# Editing a nanobody against an SCP2 domain protein

The target is an SCP2 domain-containing protein from unclassified Chloroflexota.

Target sequence: MAEELTIEELMKRMPKAFLPEKAQGVEAVIQFHFTGGEAGDWYAAIAGGACSVDRGRRDNPTLAVTVDEQDWISIIGGKLNAMSAFAEQRLKLKGDLGLAMKMMGYFKL

Starting nanobody, numbered sequentially rather than by an antibody scheme: QVQLVESGGGLAQAGGSLRLSCAASGRISIIYYMAWFRQPPGKEREFVAAGDVYGPATYYADSVKGRFTISRDNAKNTVYLQMNSLKPEDTAVYYCAALVQDPDPGVEPKVYWGQGTQVTVSS

Here is the predicted structure of the unmutated complex.
């Protein structure tokens, strides 16, 4: 596999991985703060059965996720479980833990 | 704040079954998910399964799907891990975890850990 996937590539694939049937009635903004590289800030917005993703920062996100770029690549690639990363403080959350847990089911990975 | 006590570990043969239990006490009202992790010999601790305390949602690592089942008894504040079709690679110390969220919005979610229970699966 091209193990050189970038955060930009992974984040742009997020809307296509979104499962609207799992997120009915959900309105949320998930802020990502990527560390360890140049990816910076990204957000995902879920509303109206759709997911959009872009660079930048949104005010008052429902959930903020801070994670190293390589850890995120490992999570999406199946080499590191997201629950394990959270439990070991490699993925840091601010906001609604319930949303964070449910969000794992909103996307096919 | 939250105390977790695991039990039910031990020795099993490949293909056999074990059932782990984890009883929670203390500030149990802030526990939103109960989970199992395991640490195989010489490896990092890894996620096994989690269950929503207030709803039906369950989550499993791919390596255990179809073989392990998480369940809970909310009246006893106890979570179970039924482990069927055991394999030697399931050998690990199994840890119960409580994923908590304080009602104060300024307090970040955190994880409380049990002491662990050894599971050994011989071929």
């Amino acid at each position: 596999m091209a193990e050189e996937l970038t955060i930009e590539e992974l984040m742009k694939r997020m809307p296509k991985a979104f499962l609207p049937e799992k997120a009915q009635g959900v309105e949320a903004v998930i802020q990502f703060h990527f560390t360890g590289g140049e990816a910076g800030d990204w957000y995902a917005a879920i509303a109206g059965g759709a997911c959009s993703v872009d660079r930048g920062r949104r005010d008052n996100p429902t959930l903020a996720v801070t994670v190293d770029e390589q850890d995120w690549i490992s999570i999406i690639g199946g080499k590191l479980n997201a629950m394990s990363a959270f439990a070991e403080q490699r993925l840091k959350l601010k906001g609604d833990l319930g949303l964070a847990m449910k969000m794992m089911g909103y996307f096919k990975l | 704040q939250v105390q977790l006590v695991e039990s039910g570990g031990g020795l099993a043969q490949a293909g056999g079954s074990l059932r782990l239990s984890c009883a929670a006490s203390g500030r149990i009202s802030i526990i939103y998910y109960m989970a199992w992790f395991r640490q195989p010999p010489g490896k990092e601790r890894e996620f096994v399964a989690a269950g929503d305390v207030y709803g039906p949602a369950t989550y499993y690592a791919d390596s255990v799907k179809g073989r392990f089942t998480i369940s809970r008894d909310n009246a006893k504040n106890t979570v179970y891990l039924q482990m069927n079709s055991l394999k030697p690679e399931d050998t690990a110390v199994y840890y119960c975890a409580a994923l908590v969220q304080d009602p104060d919005p300024g307090v970040e979610p955190k994880v409380y850990w049990g002491q662990g229970t050894q599971v050994t699966v011989s071929s």

Every structure and binding outcome described here is computed, and none has been measured.

Design 1. The starting nanobody is the template, and the edit is Y33H, in CDR1. Y33 rests against G98 and M101 on a target helix. The design scores below the template and has no reliably predicted binding pose. Histidine's ring is smaller and more polar than tyrosine's, so it probably covers this nonpolar patch less well.

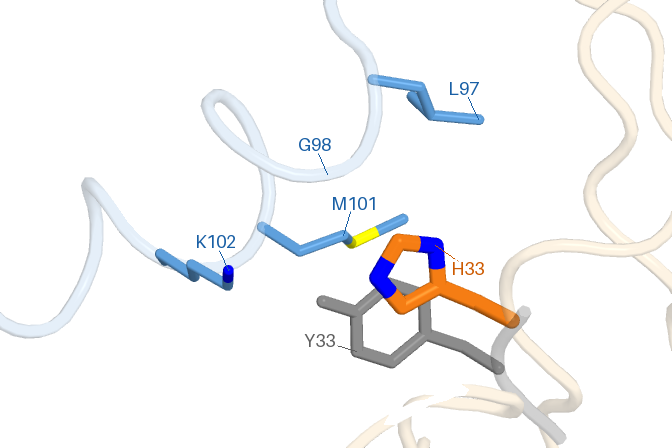
Y33H near target L97, G98, M101 and K102, with the old side chain gray, the new one orange and target residues blue. The close-ups each come from a single predicted structure, whose polar contacts are dashed; the text follows the consensus of the predictions, so the two can differ.

Design 2. K110E reverses a charge in CDR3, where K110 makes no consistent contact with the target. The result is a poorer predicted binder, with an uncertain placement. The contacts don't explain this, though a charge reversal could affect the shape of the loop.

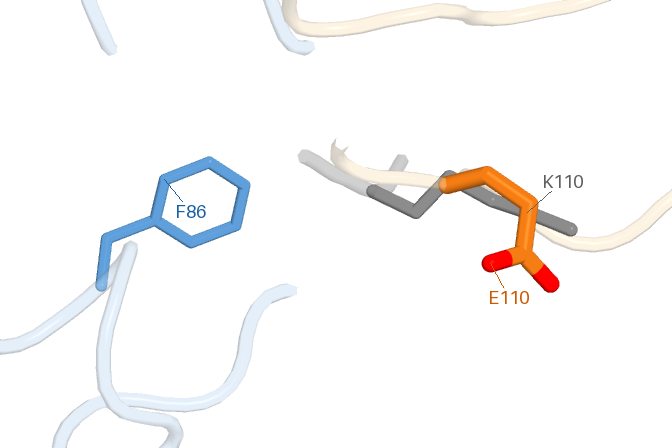
K110E, overlaid on the template's pose, with target F86.

Design 3. In CDR2, Y59 lies against the target's M101 and M104, and the edit is Y59P. This design scores below the template, and no dependable complex emerges. Flexible methionine side chains mold well to aromatic rings. Proline removes that ring and also constrains the backbone, and either change could matter.

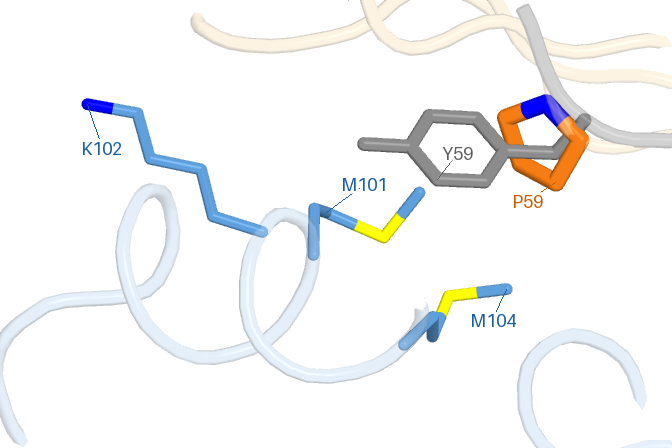
Y59P beside target M101, K102 and M104.

Design 4. L99W enlarges a CDR3 residue that nestles against the target's F86 and M101. It gives a poorer predicted binder whose position on the target is unresolved. Tryptophan keeps the site hydrophobic, but its rigid double ring may be too bulky for the space leucine fills.

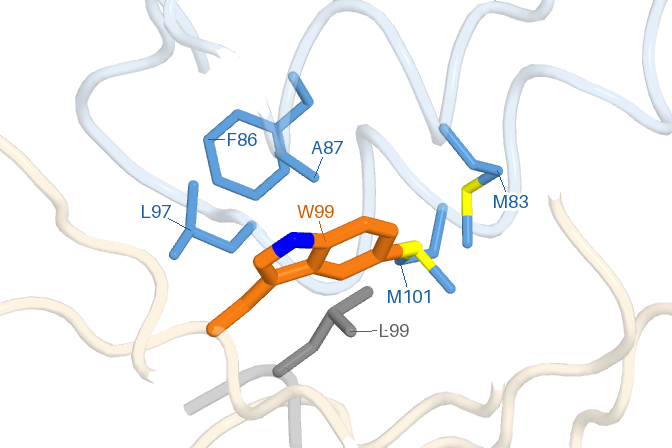
L99W among target M83, F86, A87, L97 and M101.

Design 5. The edit is Q101R, also in CDR3. Q101 hydrogen bonds to the target backbone at G95 and L97, and leans on L97 as well. The design scores below the template, without a trustworthy pose. Arginine can donate hydrogen bonds too, but it is longer and charged, and probably cannot reproduce the fit of glutamine's amide.

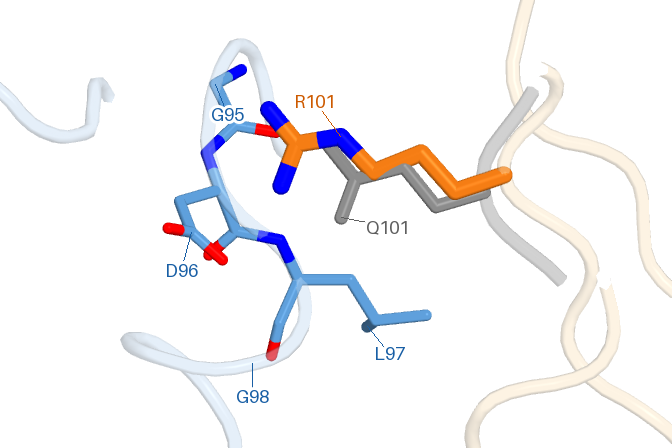
Q101R, overlaid on the template's pose, with target G95, D96, L97 and G98.

Design 6. L99D puts a short, acidic side chain in place of the leucine that meets target F86 and M101. The variant is a poorer predicted binder, and how it would dock is unclear. A carboxylate is costly to pull out of water, and these nonpolar neighbors likely offer little in return.

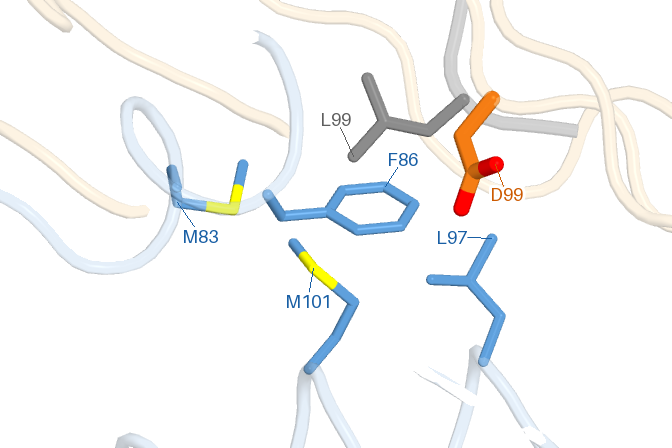
L99D, overlaid on the template's pose, with target M83, F86, L97 and M101.

Design 7. Y59V swaps the CDR2 ring on target M101 and M104 for a small, branched side chain. It scores below the template, with no settled binding arrangement. Valine is hydrophobic and leaves the backbone freer than proline does, which suggests that the missing ring is a problem common to both edits.

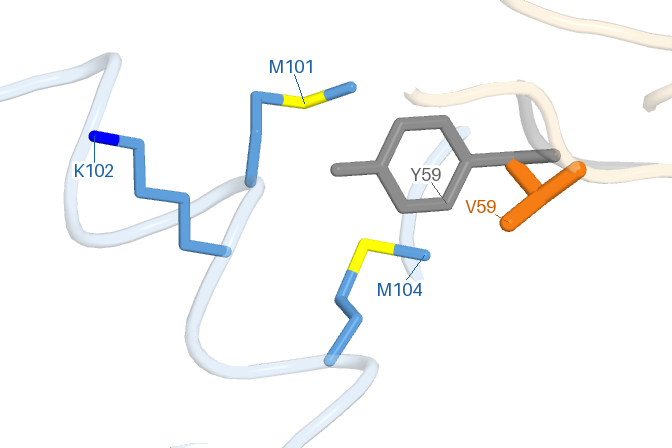
Y59V, overlaid on the template's pose, with target M101, K102 and M104.

Design 8. With Y59I, a somewhat larger branched residue replaces the tyrosine against the same target methionines. This is a poorer predicted binder than the template, and its pose is unreliable. One carbon more than valine apparently cannot supply the reach or flat face of tyrosine.

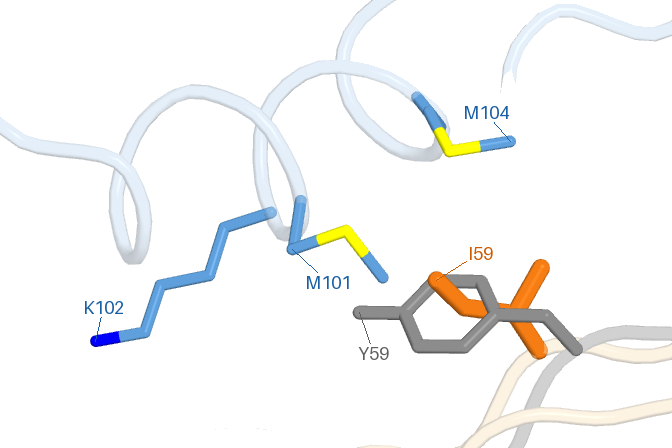
Y59I beside target M101, K102 and M104.

Design 9. V100A trims a CDR3 residue that only grazes the target's L97. The design scores below the template and cannot be placed with confidence. Such a light contact hardly accounts for the result. Valine's branching next to the backbone may instead help shape the loop between the binder's L99 and Q101.

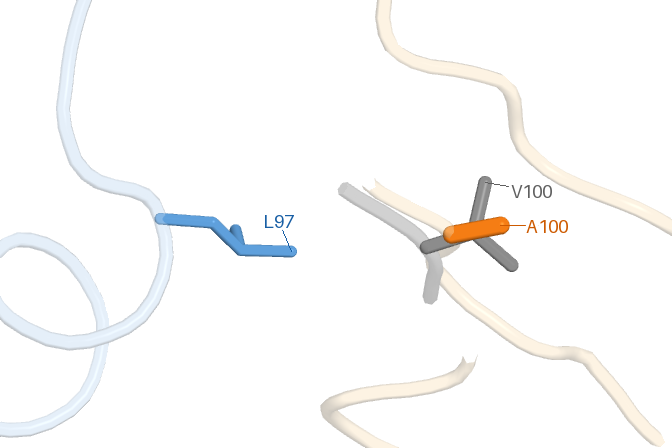
V100A, overlaid on the template's pose, with target L97.

Design 10. Y59K brings a long, flexible, positively charged side chain to the spot where tyrosine covers target M101 and M104. The outcome is a poorer predicted binder, with its docking in doubt. Lysine has reach but no ring, so it supports the inference that this patch favors a broad aromatic surface.

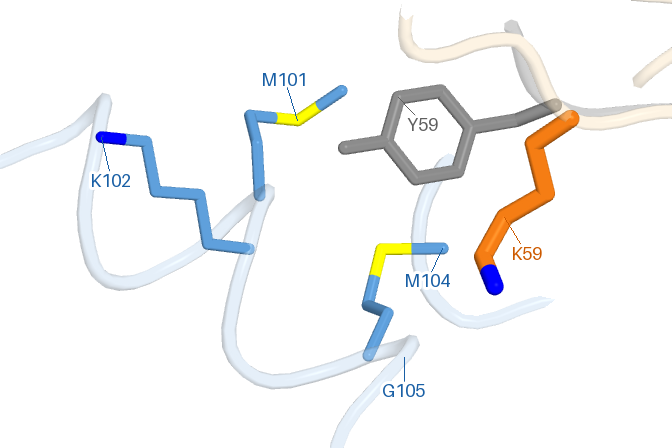
Y59K, overlaid on the template's pose, with target M101, K102, M104 and G105.

Design 11. Farther along CDR3, P109 sits against the target's F86 and L97, and the edit is P109D. It scores below the template, and the prediction yields no firm pose. As at binder position 99, a negative charge beside these hydrophobic target residues is a plausible cause.

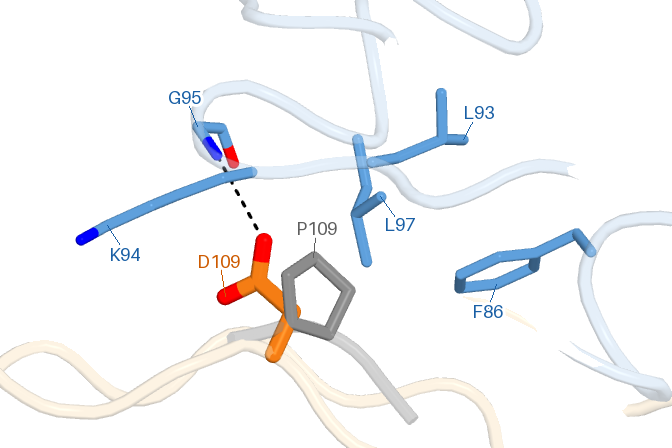
P109D among target F86, L93, K94, G95 and L97.

Design 12. L99Q replaces the leucine touching target F86 and M101 with a neutral, polar residue of similar size. This too is a poorer predicted binder, lacking a well-defined complex. Taken with the tryptophan and aspartate edits, it suggests that the site needs both moderate size and a nonpolar surface.

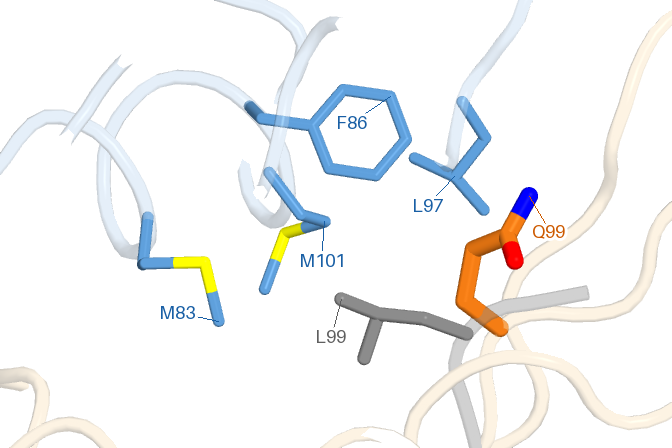
L99Q, overlaid on the template's pose, with target M83, F86, L97 and M101.

Design 13. V100T exchanges a methyl group for a hydroxyl on the CDR3 residue that brushes target L97. The design scores above the template and takes its place. T100 still only skims L97, and the binder's V111 loses its contact with target A87, so the contacts don't explain the gain. Unlike alanine, threonine keeps valine's branched shape, and it may preserve the loop while being more comfortable in water.

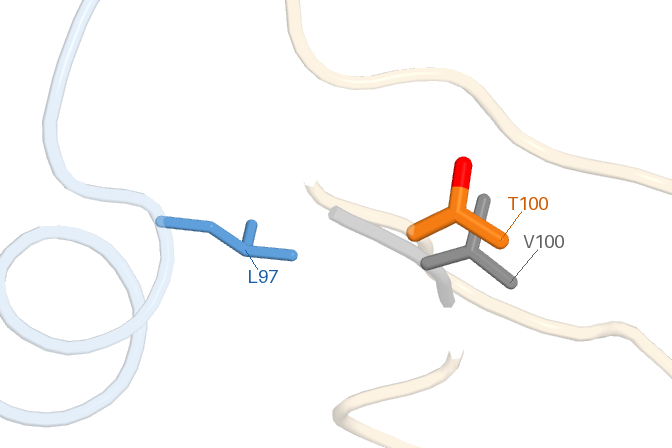
V100T beside target L97.

Design 14. Q101R is now made on the template carrying T100, again replacing the glutamine that rests on target L97 and hydrogen bonds to the G95 and L97 backbone. It scores far below the template, with no credible pose. Seeing the same direction in both backgrounds strengthens the idea that arginine fits this stretch of the target badly.

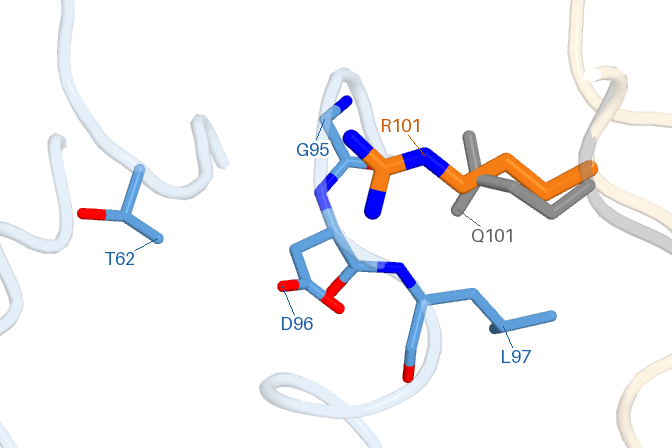
Q101R, overlaid on the template's pose, with target T62, G95, D96 and L97.

Design 15. Y32K changes a CDR1 tyrosine that makes only glancing contact with target L97. It is a better predicted binder and becomes the template, now carrying V100T and Y32K. K32 lies against L97, perhaps because its flexible hydrocarbon stem can approach the leucine while its charged tip stays in water. Meanwhile, the binder's L99 stops packing against target M101, and its Q101 against target L97, so the new contact may be only part of the explanation.

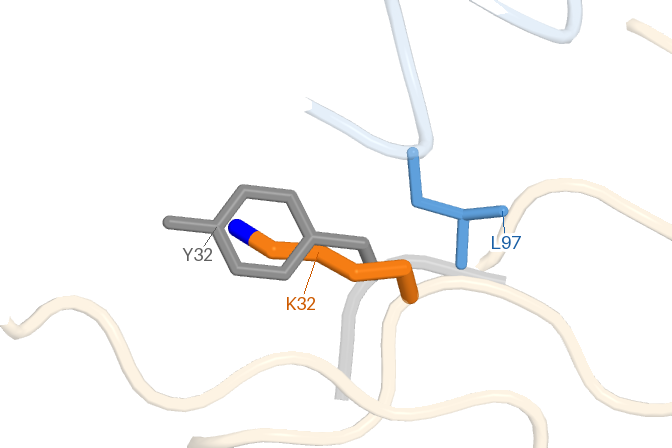
Y32K beside target L97.

Design 16. The edit is P109N, at a proline that in this template touches the target's F86, L93 and L97. The design scores far above the template and is carried forward. N109 gives up L97 but keeps F86 and L93. It adds a backbone-to-backbone hydrogen bond with L93, in a target strand, and a hydrogen bond to the backbone of G95 in the loop that follows. Proline has no backbone NH to donate, so replacing it plausibly allows this pairing, and asparagine does so without aspartate's charge. Elsewhere, the binder's Q101 now packs against target G95 and L97 but loses its hydrogen bond to G95. Binder E108 trades a salt bridge with target K94 for packing against K92, and binder E44 loses its salt bridge with target R90.

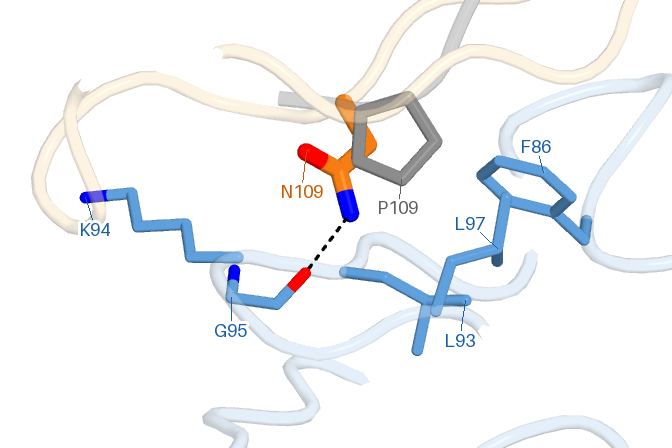
P109N among target F86, L93, K94, G95 and L97.

Design 17. N109Q adds one carbon to the asparagine that touches target F86 and L93 and hydrogen bonds to the L93 and G95 backbone. The result is a much poorer predicted binder. Q109 retains all of those interactions, but others disappear: binder F37 with target S84, binder Q101 with target G95, and binder V111 with target A87. The longer side chain may keep its own bonds by nudging the rest of the nanobody out of position.

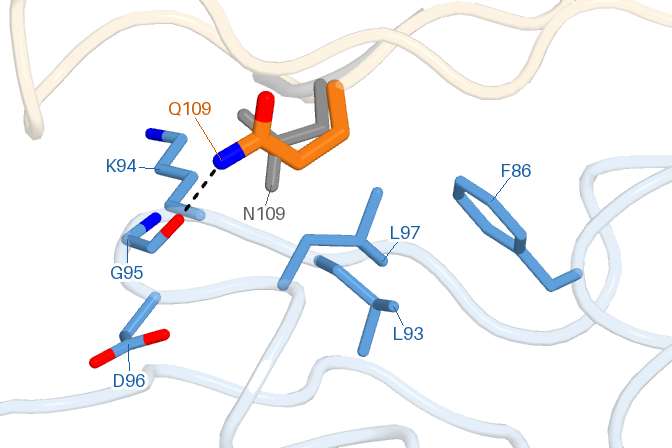
N109Q among target F86, L93, K94, G95, D96 and L97.

Design 18. Q101Y puts a ring in place of the glutamine that now lies along target G95, D96 and L97 and hydrogen bonds to the L97 backbone. It scores far below the template. Y101 makes only faint contact with those residues, and the hydrogen bond is gone. Binder N109 also loses its packing against target F86 and L93, as does binder F37 against target S84. Like arginine, tyrosine seems too large for a site suited to a slim amide.

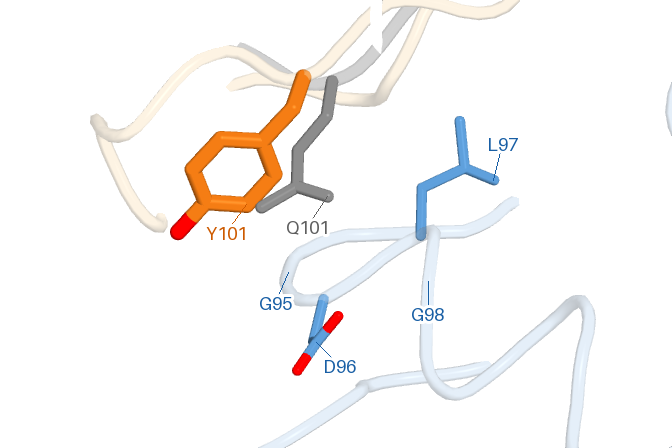
Q101Y beside target G95, D96, L97 and G98.

Design 19. L99R introduces a long, positive side chain where leucine rests on target F86. This is a far poorer predicted binder, and no convincing pose is found. Arginine probably combines the drawbacks of the other edits at this position, bringing both bulk and polarity to a snug hydrophobic site.

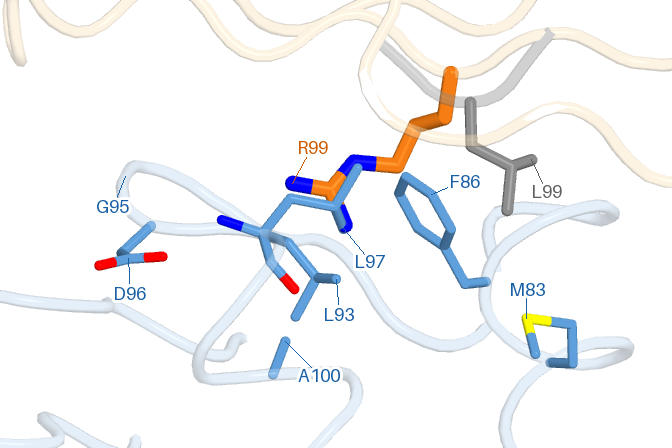
L99R, overlaid on the template's pose, with target M83, F86, L93, G95, D96, L97 and A100.

The best design overall is design 16, which carries Y32K, V100T and P109N. It scores far above the starting nanobody, and its interface is predicted with confidence.

Final sequence: QVQLVESGGGLAQAGGSLRLSCAASGRISIIKYMAWFRQPPGKEREFVAAGDVYGPATYYADSVKGRFTISRDNAKNTVYLQMNSLKPEDTAVYYCAALTQDPDPGVENKVYWGQGTQVTVSS

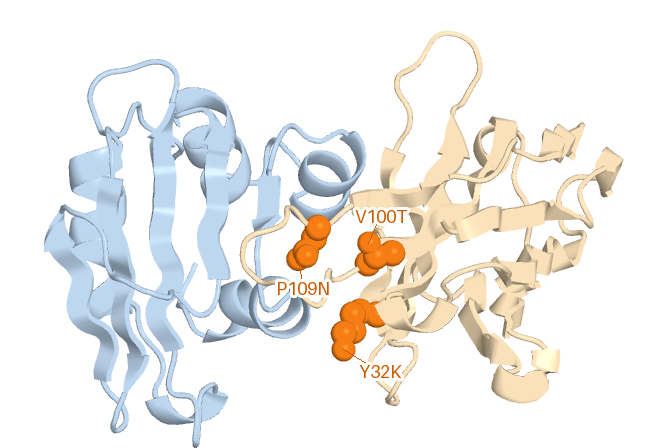
The final complex, with the target pale blue, the binder pale orange and the side chains that differ from the start as orange spheres.

Against this target, the predictions favor nonpolar cover for the helical surface and compact, neutral amides along the neighboring strand and loop. On the helices, binder Y33 covers target L97, G98 and M101, binder Y59 meets M101, and binder L99 meets F86. Tyrosine at 33 and 59 and leucine at 99 score above every replacement tried. Along the strand and loop, asparagine is preferred at binder position 109 for the target's L93 and G95 backbone, and glutamine at 101 for the stretch from G95 to L97.

The binder's F37, F47, V111 and W113 together cover target M83, S84, F86 and A87, while its R45 forms a salt bridge with target E88 and its E108 rests on target K92. None of these was edited, so their importance is inferred from the modelled complex alone. At the margins, the predictions favor lysine at binder position 32 and threonine at 100, for less certain reasons.

They disfavor removing the tyrosine rings at binder positions 33 and 59, putting bulk or polarity at 99, enlarging 101, shrinking 100 to alanine and reversing the charge at 110. At 109, both a negative charge and a single extra carbon count against a design.